# Designing a minibinder against a SnoaL-like polyketide cyclase

The starting design is a 64-residue minibinder whose two helices, joined by a loop, lie against a SnoaL-like polyketide cyclase from Halobacteria.

Target sequence: MATEPQTAKAVVRRYTEEGYNEENPAVIEETVADDVVVHGLHGVDGSLHGSDAYLEWAGDLFRAMPDAEVETESLIAEGDMAAVHWTISGTQEGQLGELPATGESFTMRALAFFRIEDGEIVEKWYNPDELSMLQQLGLTD

Starting binder sequence: MATPDDEFAQLILGFIERFLEEYYRNAEESDADPELLERIMAQQTERSEEMFEAYREWRERRES

The predicted pose of the binder on its target:
Amino acid sequence: MATEPQTAKAVVRRYTEEGYNEENPAVIEETVADDVVVHGLHGVDGSLHGSDAYLEWAGDLFRAMPDAEVETESLIAEGDMAAVHWTISGTQEGQLGELPATGESFTMRALAFFRIEDGEIVEKWYNPDELSMLQQLGLTD
Amino acid sequence: MATPDDEFAQLILGFIERFLEEYYRNAEESDADPELLERIMAQQTERSEEMFEAYREWRERRES
Repeated sequence: MATEPQTAKAVVRRYTEEGYNEENPAVIEETVADDVVVHGLHGVDGSLHGSDAYLEWAGDLFRAMPDAEVETESLIAEGDMAAVHWTISGTQEGQLGELPATGESFTMRALAFFRIEDGEIVEKWYNPDELSMLQQLGLTD
Repeated sequence: MATPDDEFAQLILGFIERFLEEYYRNAEESDADPELLERIMAQQTERSEEMFEAYREWRERRES
């Protein structure tokens, strides 16, 4: 069944609000496909494949930035794609990949695209303002 | 009148354009380690190119 725009928006909203903002990996697992492909993640070279690997990455994020918040500025969908503009904030309290714990905070903008099939995210393209984040964290020296 | 494809395209292209403008301005004014800045800039370019490709592929699926 083709994904309707309201269904795509609902999946992305649940993924964002119930999954990330409530730090609930079960919701992330429910909203992403088993064979999900994710591009653009912090600390990942190339794309990340599979929900198991993605959930491990998200768990590391939750441990490193337990106060992380994602605010949806805009969300649109057309056909099998959704596009979102986020404002993301957090404090680097723990190590995340090669990013050391600095105790500093950031606020940055990010764009993401989602391809959705059968009510699940099958592909995500993440594009954060990483330079701004690293500058605010004191990690650009 | 605007279609859903036009709204989707306008949001995406406008957002990416603003990222690129802010990205280049921030990078030009940055005092970051030059080697680190080069890696950050390359990664941001790759992410942006992948998003443009995803948009083009979406358009092709819609038009077929």

On the binder's first helix, F8, L11, I12, F15 and F19 cover target strand residues including I76, M81, A83, L111 and F113. The loop meets target T140. The second helix runs from target L131 and L134 past N127 and W125 to the acidic E78 and D80.

All structures and binding effects here come from computation, not measurement. Each round mutates the parent sequence, meaning the best binder so far, and is judged against it.

## Round 1: F15M

F15M is predicted to make the binder stickier toward the target. In the first helix, F15 rests only on target L111. Methionine keeps that contact and also reaches target I76, A83, V84 and H85. Its flexible, nonpolar chain probably follows the sheet's surface better than a rigid ring does. F15M enters the parent sequence.

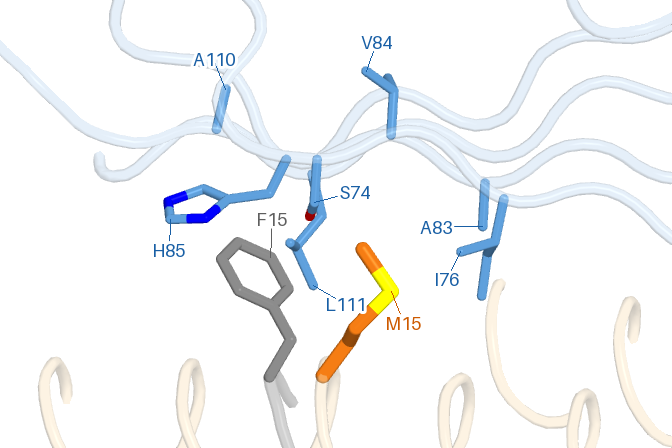
F15M, with the old side chain in gray, the new one in orange, and target residues including I76, H85 and L111 in blue. In every panel, a dashed line is a polar contact in that particular model; the description keeps to bonds found in a majority of the models.

## Round 2: F19Y and S30D

The F19Y and S30D variant is predicted to associate far less readily than the parent. Y19, in the first helix, hydrogen-bonds to target N127 and the P128 backbone but gives up phenylalanine's packing on R109 and L111. In the loop, S30 grazes target L131 and Q135, whereas D30 makes no lasting contact. The new hydrogen bonds may not repay the lost packing, though either mutation could be responsible. Neither is kept.

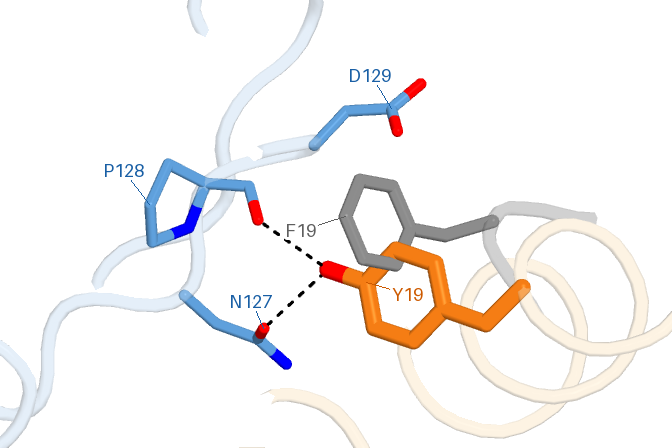
F19Y near target N127, P128 and D129, with the old binder overlaid on the new pose.

## Round 3: D33Y

In the binder's loop, D33Y disfavors predicted binding. Tyrosine retains the backbone hydrogen bond to target T140 and adds packing on D141, so the contacts do not explain the decline. The parent keeps D33.

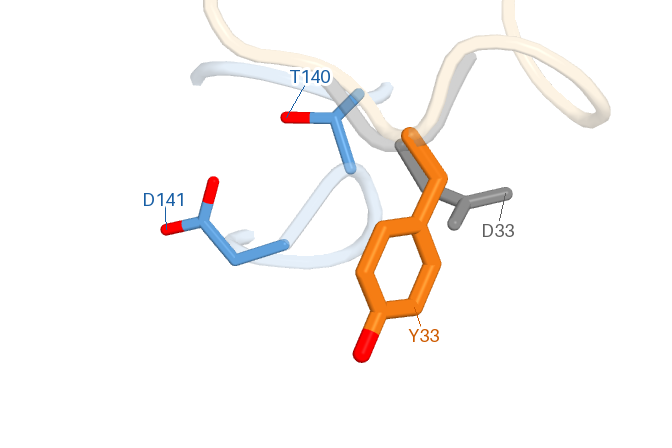
D33Y beside target T140 and D141.

## Round 4: F8Y and Q44E

Following F8Y and Q44E, modelled binding is about unchanged. Y8, early in the first helix, still lies on target I76 and E78 but leaves A77 and M81. In the second helix, E44 keeps glutamine's hydrogen bond to target N127 and loses the one to the P128 backbone, as might be expected when a donor amide becomes a carboxylate. New contacts from binder Y23 to target D129 and L131 may compensate. The parent stands.

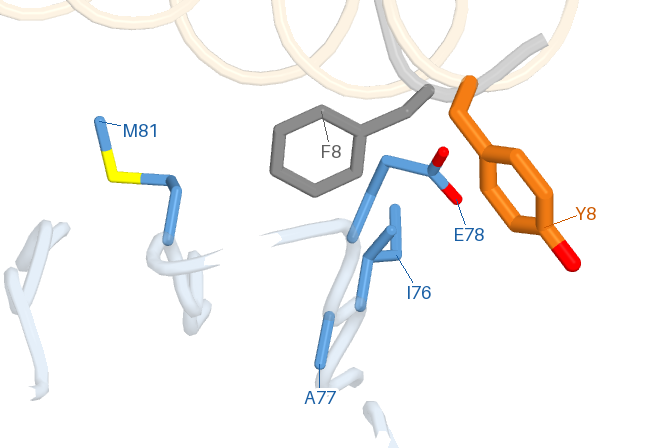
F8Y with target I76, A77, E78 and M81.

## Round 5: L11Y and S30F

L11Y with S30F is predicted to be strongly affinity-reducing. Y11 preserves the first helix's contact with target I76 and adds a hydrogen bond to S74. F30 turns a glancing loop contact into packing on target L131, Q135 and T140, while binder N26 trades its hydrogen bond to Q135 for one to D129. These mostly added contacts do not account for the result. Both mutations are dropped.

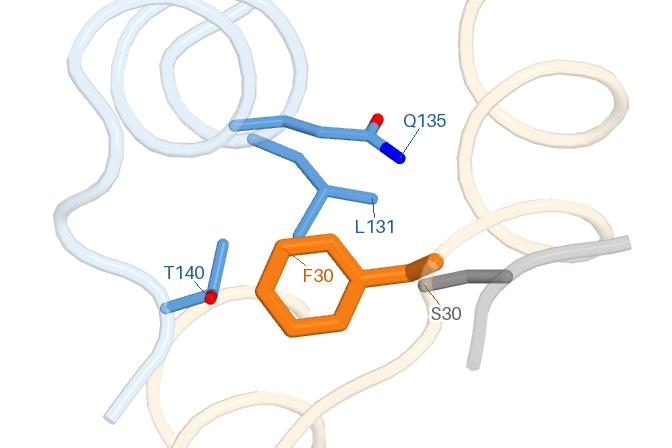
S30F with target L131, Q135 and T140.

## Round 6: M15Q and F19Y

M15Q and F19Y leave the binder far less sticky in the model. Glutamine hydrogen-bonds to target S74 but surrenders methionine's packing across I76, A83, V84, H85 and L111. Y19 this time stays on target R109 and L111 while bonding to the backbone from N127 to D129. A polar amide probably suits the largely nonpolar patch under position 15 poorly, although the tyrosine may share the blame. The parent is retained.

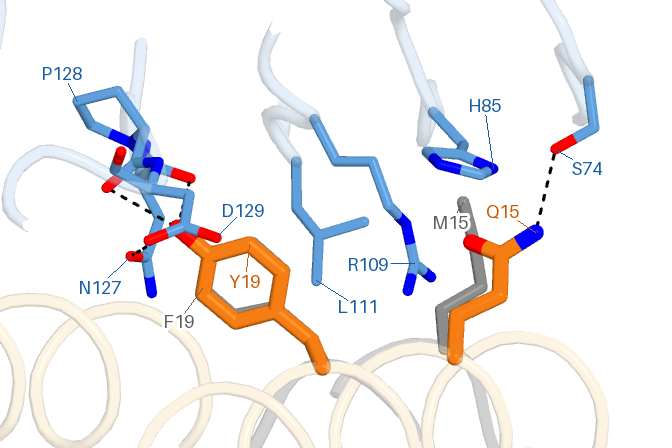
M15Q and F19Y among target S74, H85, R109, L111 and N127 to D129.

## Round 7: F8L and M15F

The variant carrying F8L and M15F is expected to associate much less readily. L8 holds target I76 but moves from A77, E78 and M81 toward A83 and F113. The restored F15 touches target H85, A110 and L111, missing methionine's reach to I76, A83 and V84. This agrees with round 1, but the cost of shrinking position 8 cannot be separated out. F8 and M15 remain.

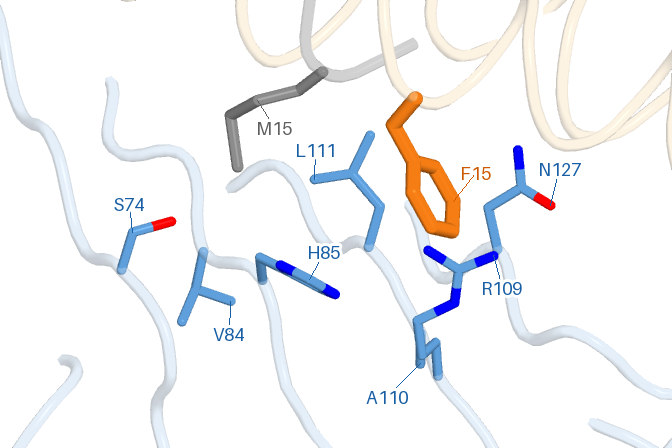
M15F with target residues including V84, H85, A110 and L111.

## Round 8: P4M and F19V

Together, P4M and F19V work against predicted binding. Near the binder's N-terminus, P4 brushes target E78, while M4 finds no stable partner. The shorter V19 sits on target H85, R109 and L111 and no longer reaches N127 to D129. Binder F8 also slips off target I76, A77 and M81, which may contribute to the decline. Neither mutation is adopted.

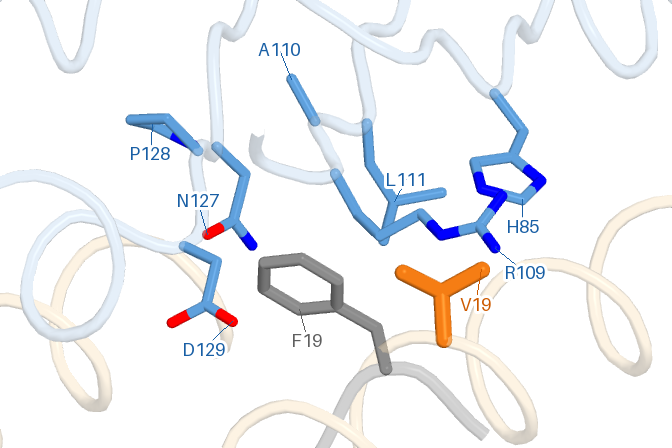
F19V with target H85, R109, L111 and N127 to D129.

## Round 9: L37D and M51R

After L37D and M51R, predicted binding is severely impaired. In the parent's second helix, L37 lies against target L131, and M51 nestles among L111, A112, F113 and N127. The variant cannot be placed reliably, so its contacts are unknown. Both mutations put charge on largely hydrophobic surfaces, where shedding water is probably costly. The parent keeps L37 and M51.

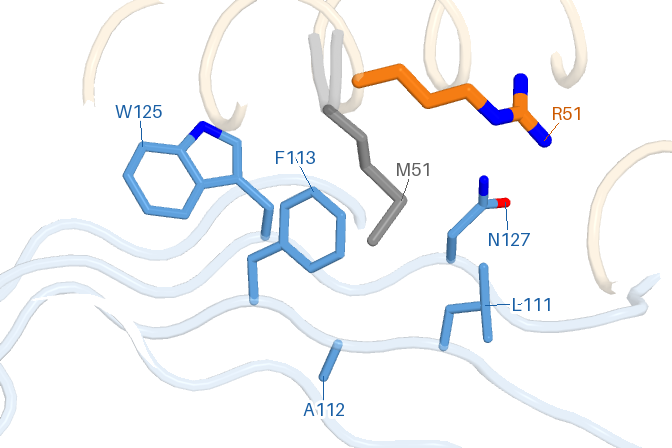
M51R overlaid on the earlier design's pose, near target L111, A112, F113, W125 and N127.

## Round 10: F19D and Q44S

The pair F19D and Q44S is computed to be affinity-enhancing. D19 abandons the ring's packing on target R109, L111 and N127 to D129, and instead hydrogen-bonds to H85. S44 loses glutamine's hydrogen bonds and only skims target N127. Binder Y23 now lies on target P128 and bonds to the backbone on either side of it.

A short carboxylate is a plausible partner for histidine, and that bond may distinguish aspartate from the tyrosine and valine tried here. The credit nevertheless belongs to the pair, and both join F15M in the parent sequence.

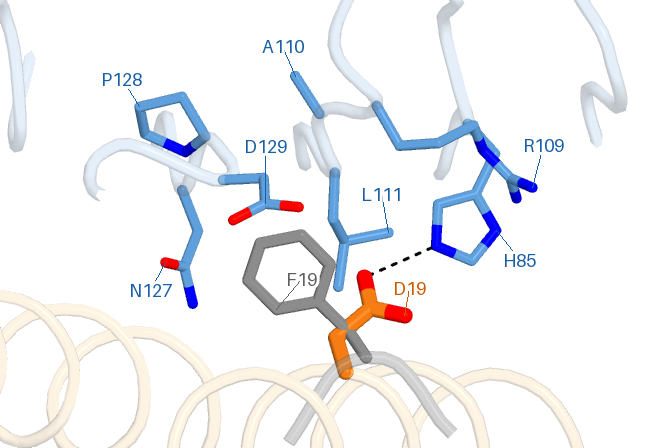
F19D with target H85, R109, L111 and N127 to D129.

## Round 11: E17R and E50M

With E17R and E50M, the binder is predicted to be about as sticky as before. Position 17, in the first helix, has no persistent target contact with either charge. In the second helix, E50 grazes target H39 and W125, while M50 settles on H39. Both sites appear peripheral, and the parent is unchanged.

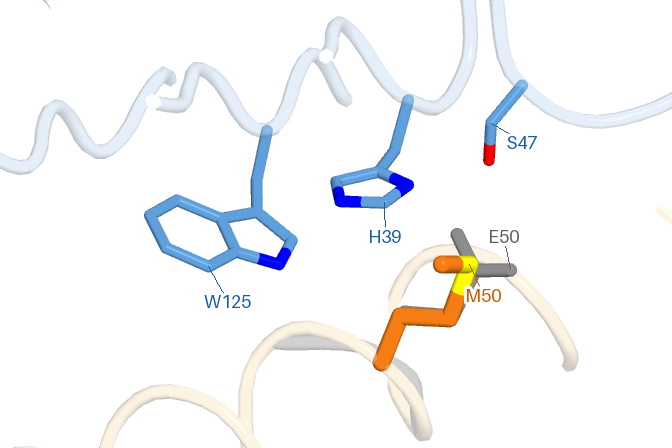
E50M near target H39, S47 and W125.

## Round 12: A27D and R61D

The A27D and R61D variant associates far less readily in the prediction. At the end of the first helix, D27 loses alanine's faint contact with target L131. Late in the second, R61 forms a salt bridge with target D80 and lies against R115, whereas D61 engages neither. The pose shifts, carrying binder F8 from target I76, A77 and E78 to A83, V84 and L111. Reversing the charge beside D80 is a likely cause, though it is not isolated. Both mutations are discarded.

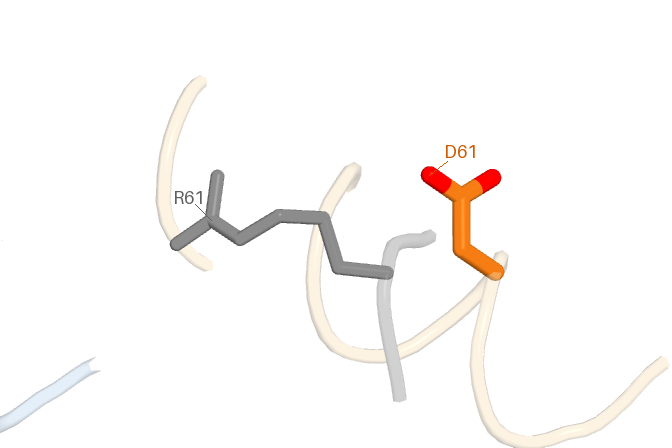
R61D, with the old binder overlaid on the new pose and no target residue close enough to draw.

## Round 13: D33Y

Applied to the current parent, D33Y strongly disfavors modelled binding. This time the loop's backbone hydrogen bond to target T140 disappears, as does the bond from binder D19 to target H85. Since round 3 declines with the T140 bond intact, its loss cannot be the whole explanation. Aspartate may help shape the loop itself, and it stays.

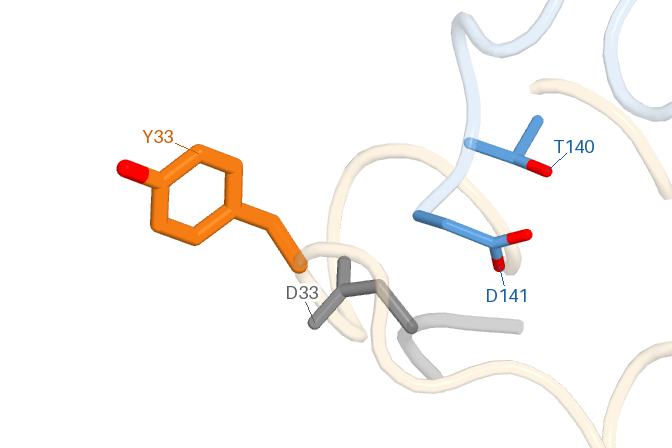
D33Y near target T140 and D141.

## Round 14: I12A

Following I12A, computed binding is essentially the same. Alanine still touches target F113, and binder I16, a helical turn away, gains contact with L111. The bulk of isoleucine appears dispensable, but removing it brings no advantage, so I12 remains.

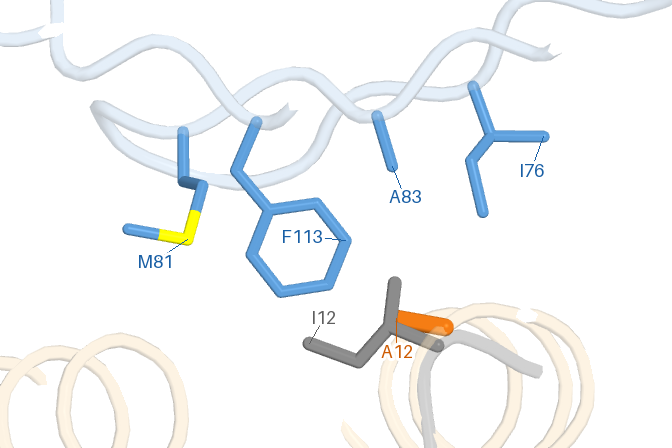
I12A with target I76, M81, A83 and F113.

## Round 15: Y23A

Y23A is predicted to be roughly affinity-neutral. Alanine removes this first-helix tyrosine's packing on target P128 and D129 and its hydrogen bonds to the N127 and D129 backbone. Those contacts look persuasive, yet this result suggests they are not the source of the gain in round 10. The parent retains Y23.

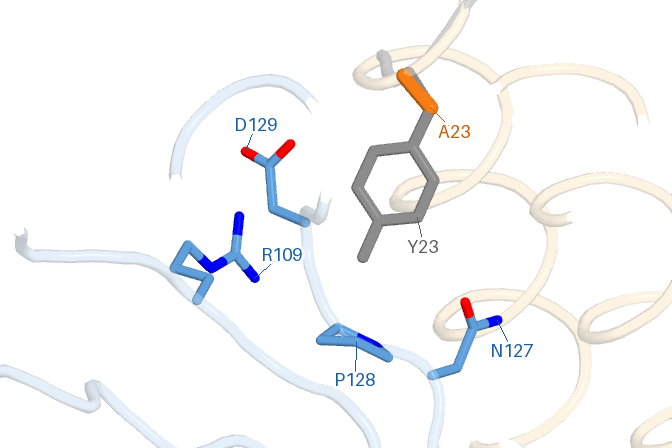
Y23A near target R109, N127, P128 and D129.

## Round 16: P4R and Q43K

P4R and Q43K make the binder no more or less sticky in the model. R4 packs against target E78, which proline only brushes. K43, in the second helix, skims target V44 and G46 as well as E130, which glutamine already grazes. Neither positive charge forms a salt bridge, perhaps explaining why nearby acidic residues bring no benefit. Neither mutation is carried forward.

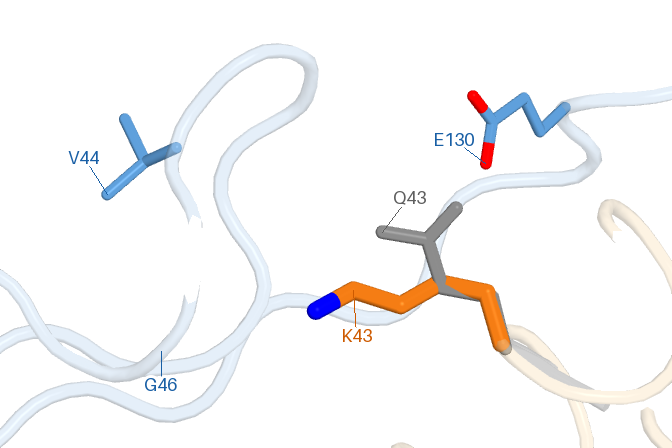
Q43K near target V44, G46 and E130.

## What this target wants from a binder

The best design is the one from round 10. It carries F15M, F19D and Q44S and is predicted to bind far better than the start, with a confidently modelled interface.

Final binder sequence: MATPDDEFAQLILGMIERDLEEYYRNAEESDADPELLERIMAQSTERSEEMFEAYREWRERRES

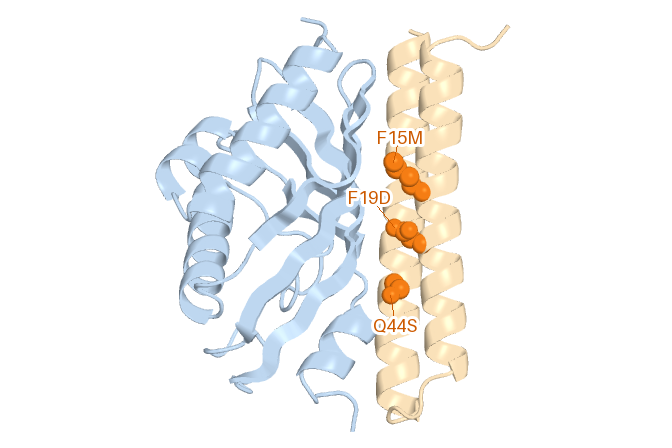
The final complex, with the target in pale blue, the binder in pale orange and the side chains that differ from the start as orange spheres.

The predictions favor a nonpolar core over the target's sheet. The clearest preference is flexible methionine at binder position 15, spanning target I76, H85 and L111. Beside it sit an aromatic residue at 8 and leucine at 11. On the second helix, M51 covers target L111 to F113, while L37 and I40 meet L131.

Around that core, the predictions favor aspartate at binder position 19, facing target H85, in combination with serine at 44. They also favor aspartate at 33 in the loop and arginine at 61 opposite target D80. Binder R47 and R62 form salt bridges with target E130 and E78, and W58 lies on M81, but these positions are untested. Positions 12 and 23 tolerate alanine, and 4, 17, 43 and 50 appear permissive.

Tyrosine at 33 and phenylalanine at 15 are the best-supported choices to avoid. Evidence from paired mutations also argues against glutamine at 15, tyrosine at 19, charges at 37 and 51, aspartate at 61, and enlarging 11 and 30 together. Extra contacts alone do not reliably improve predicted binding to this target.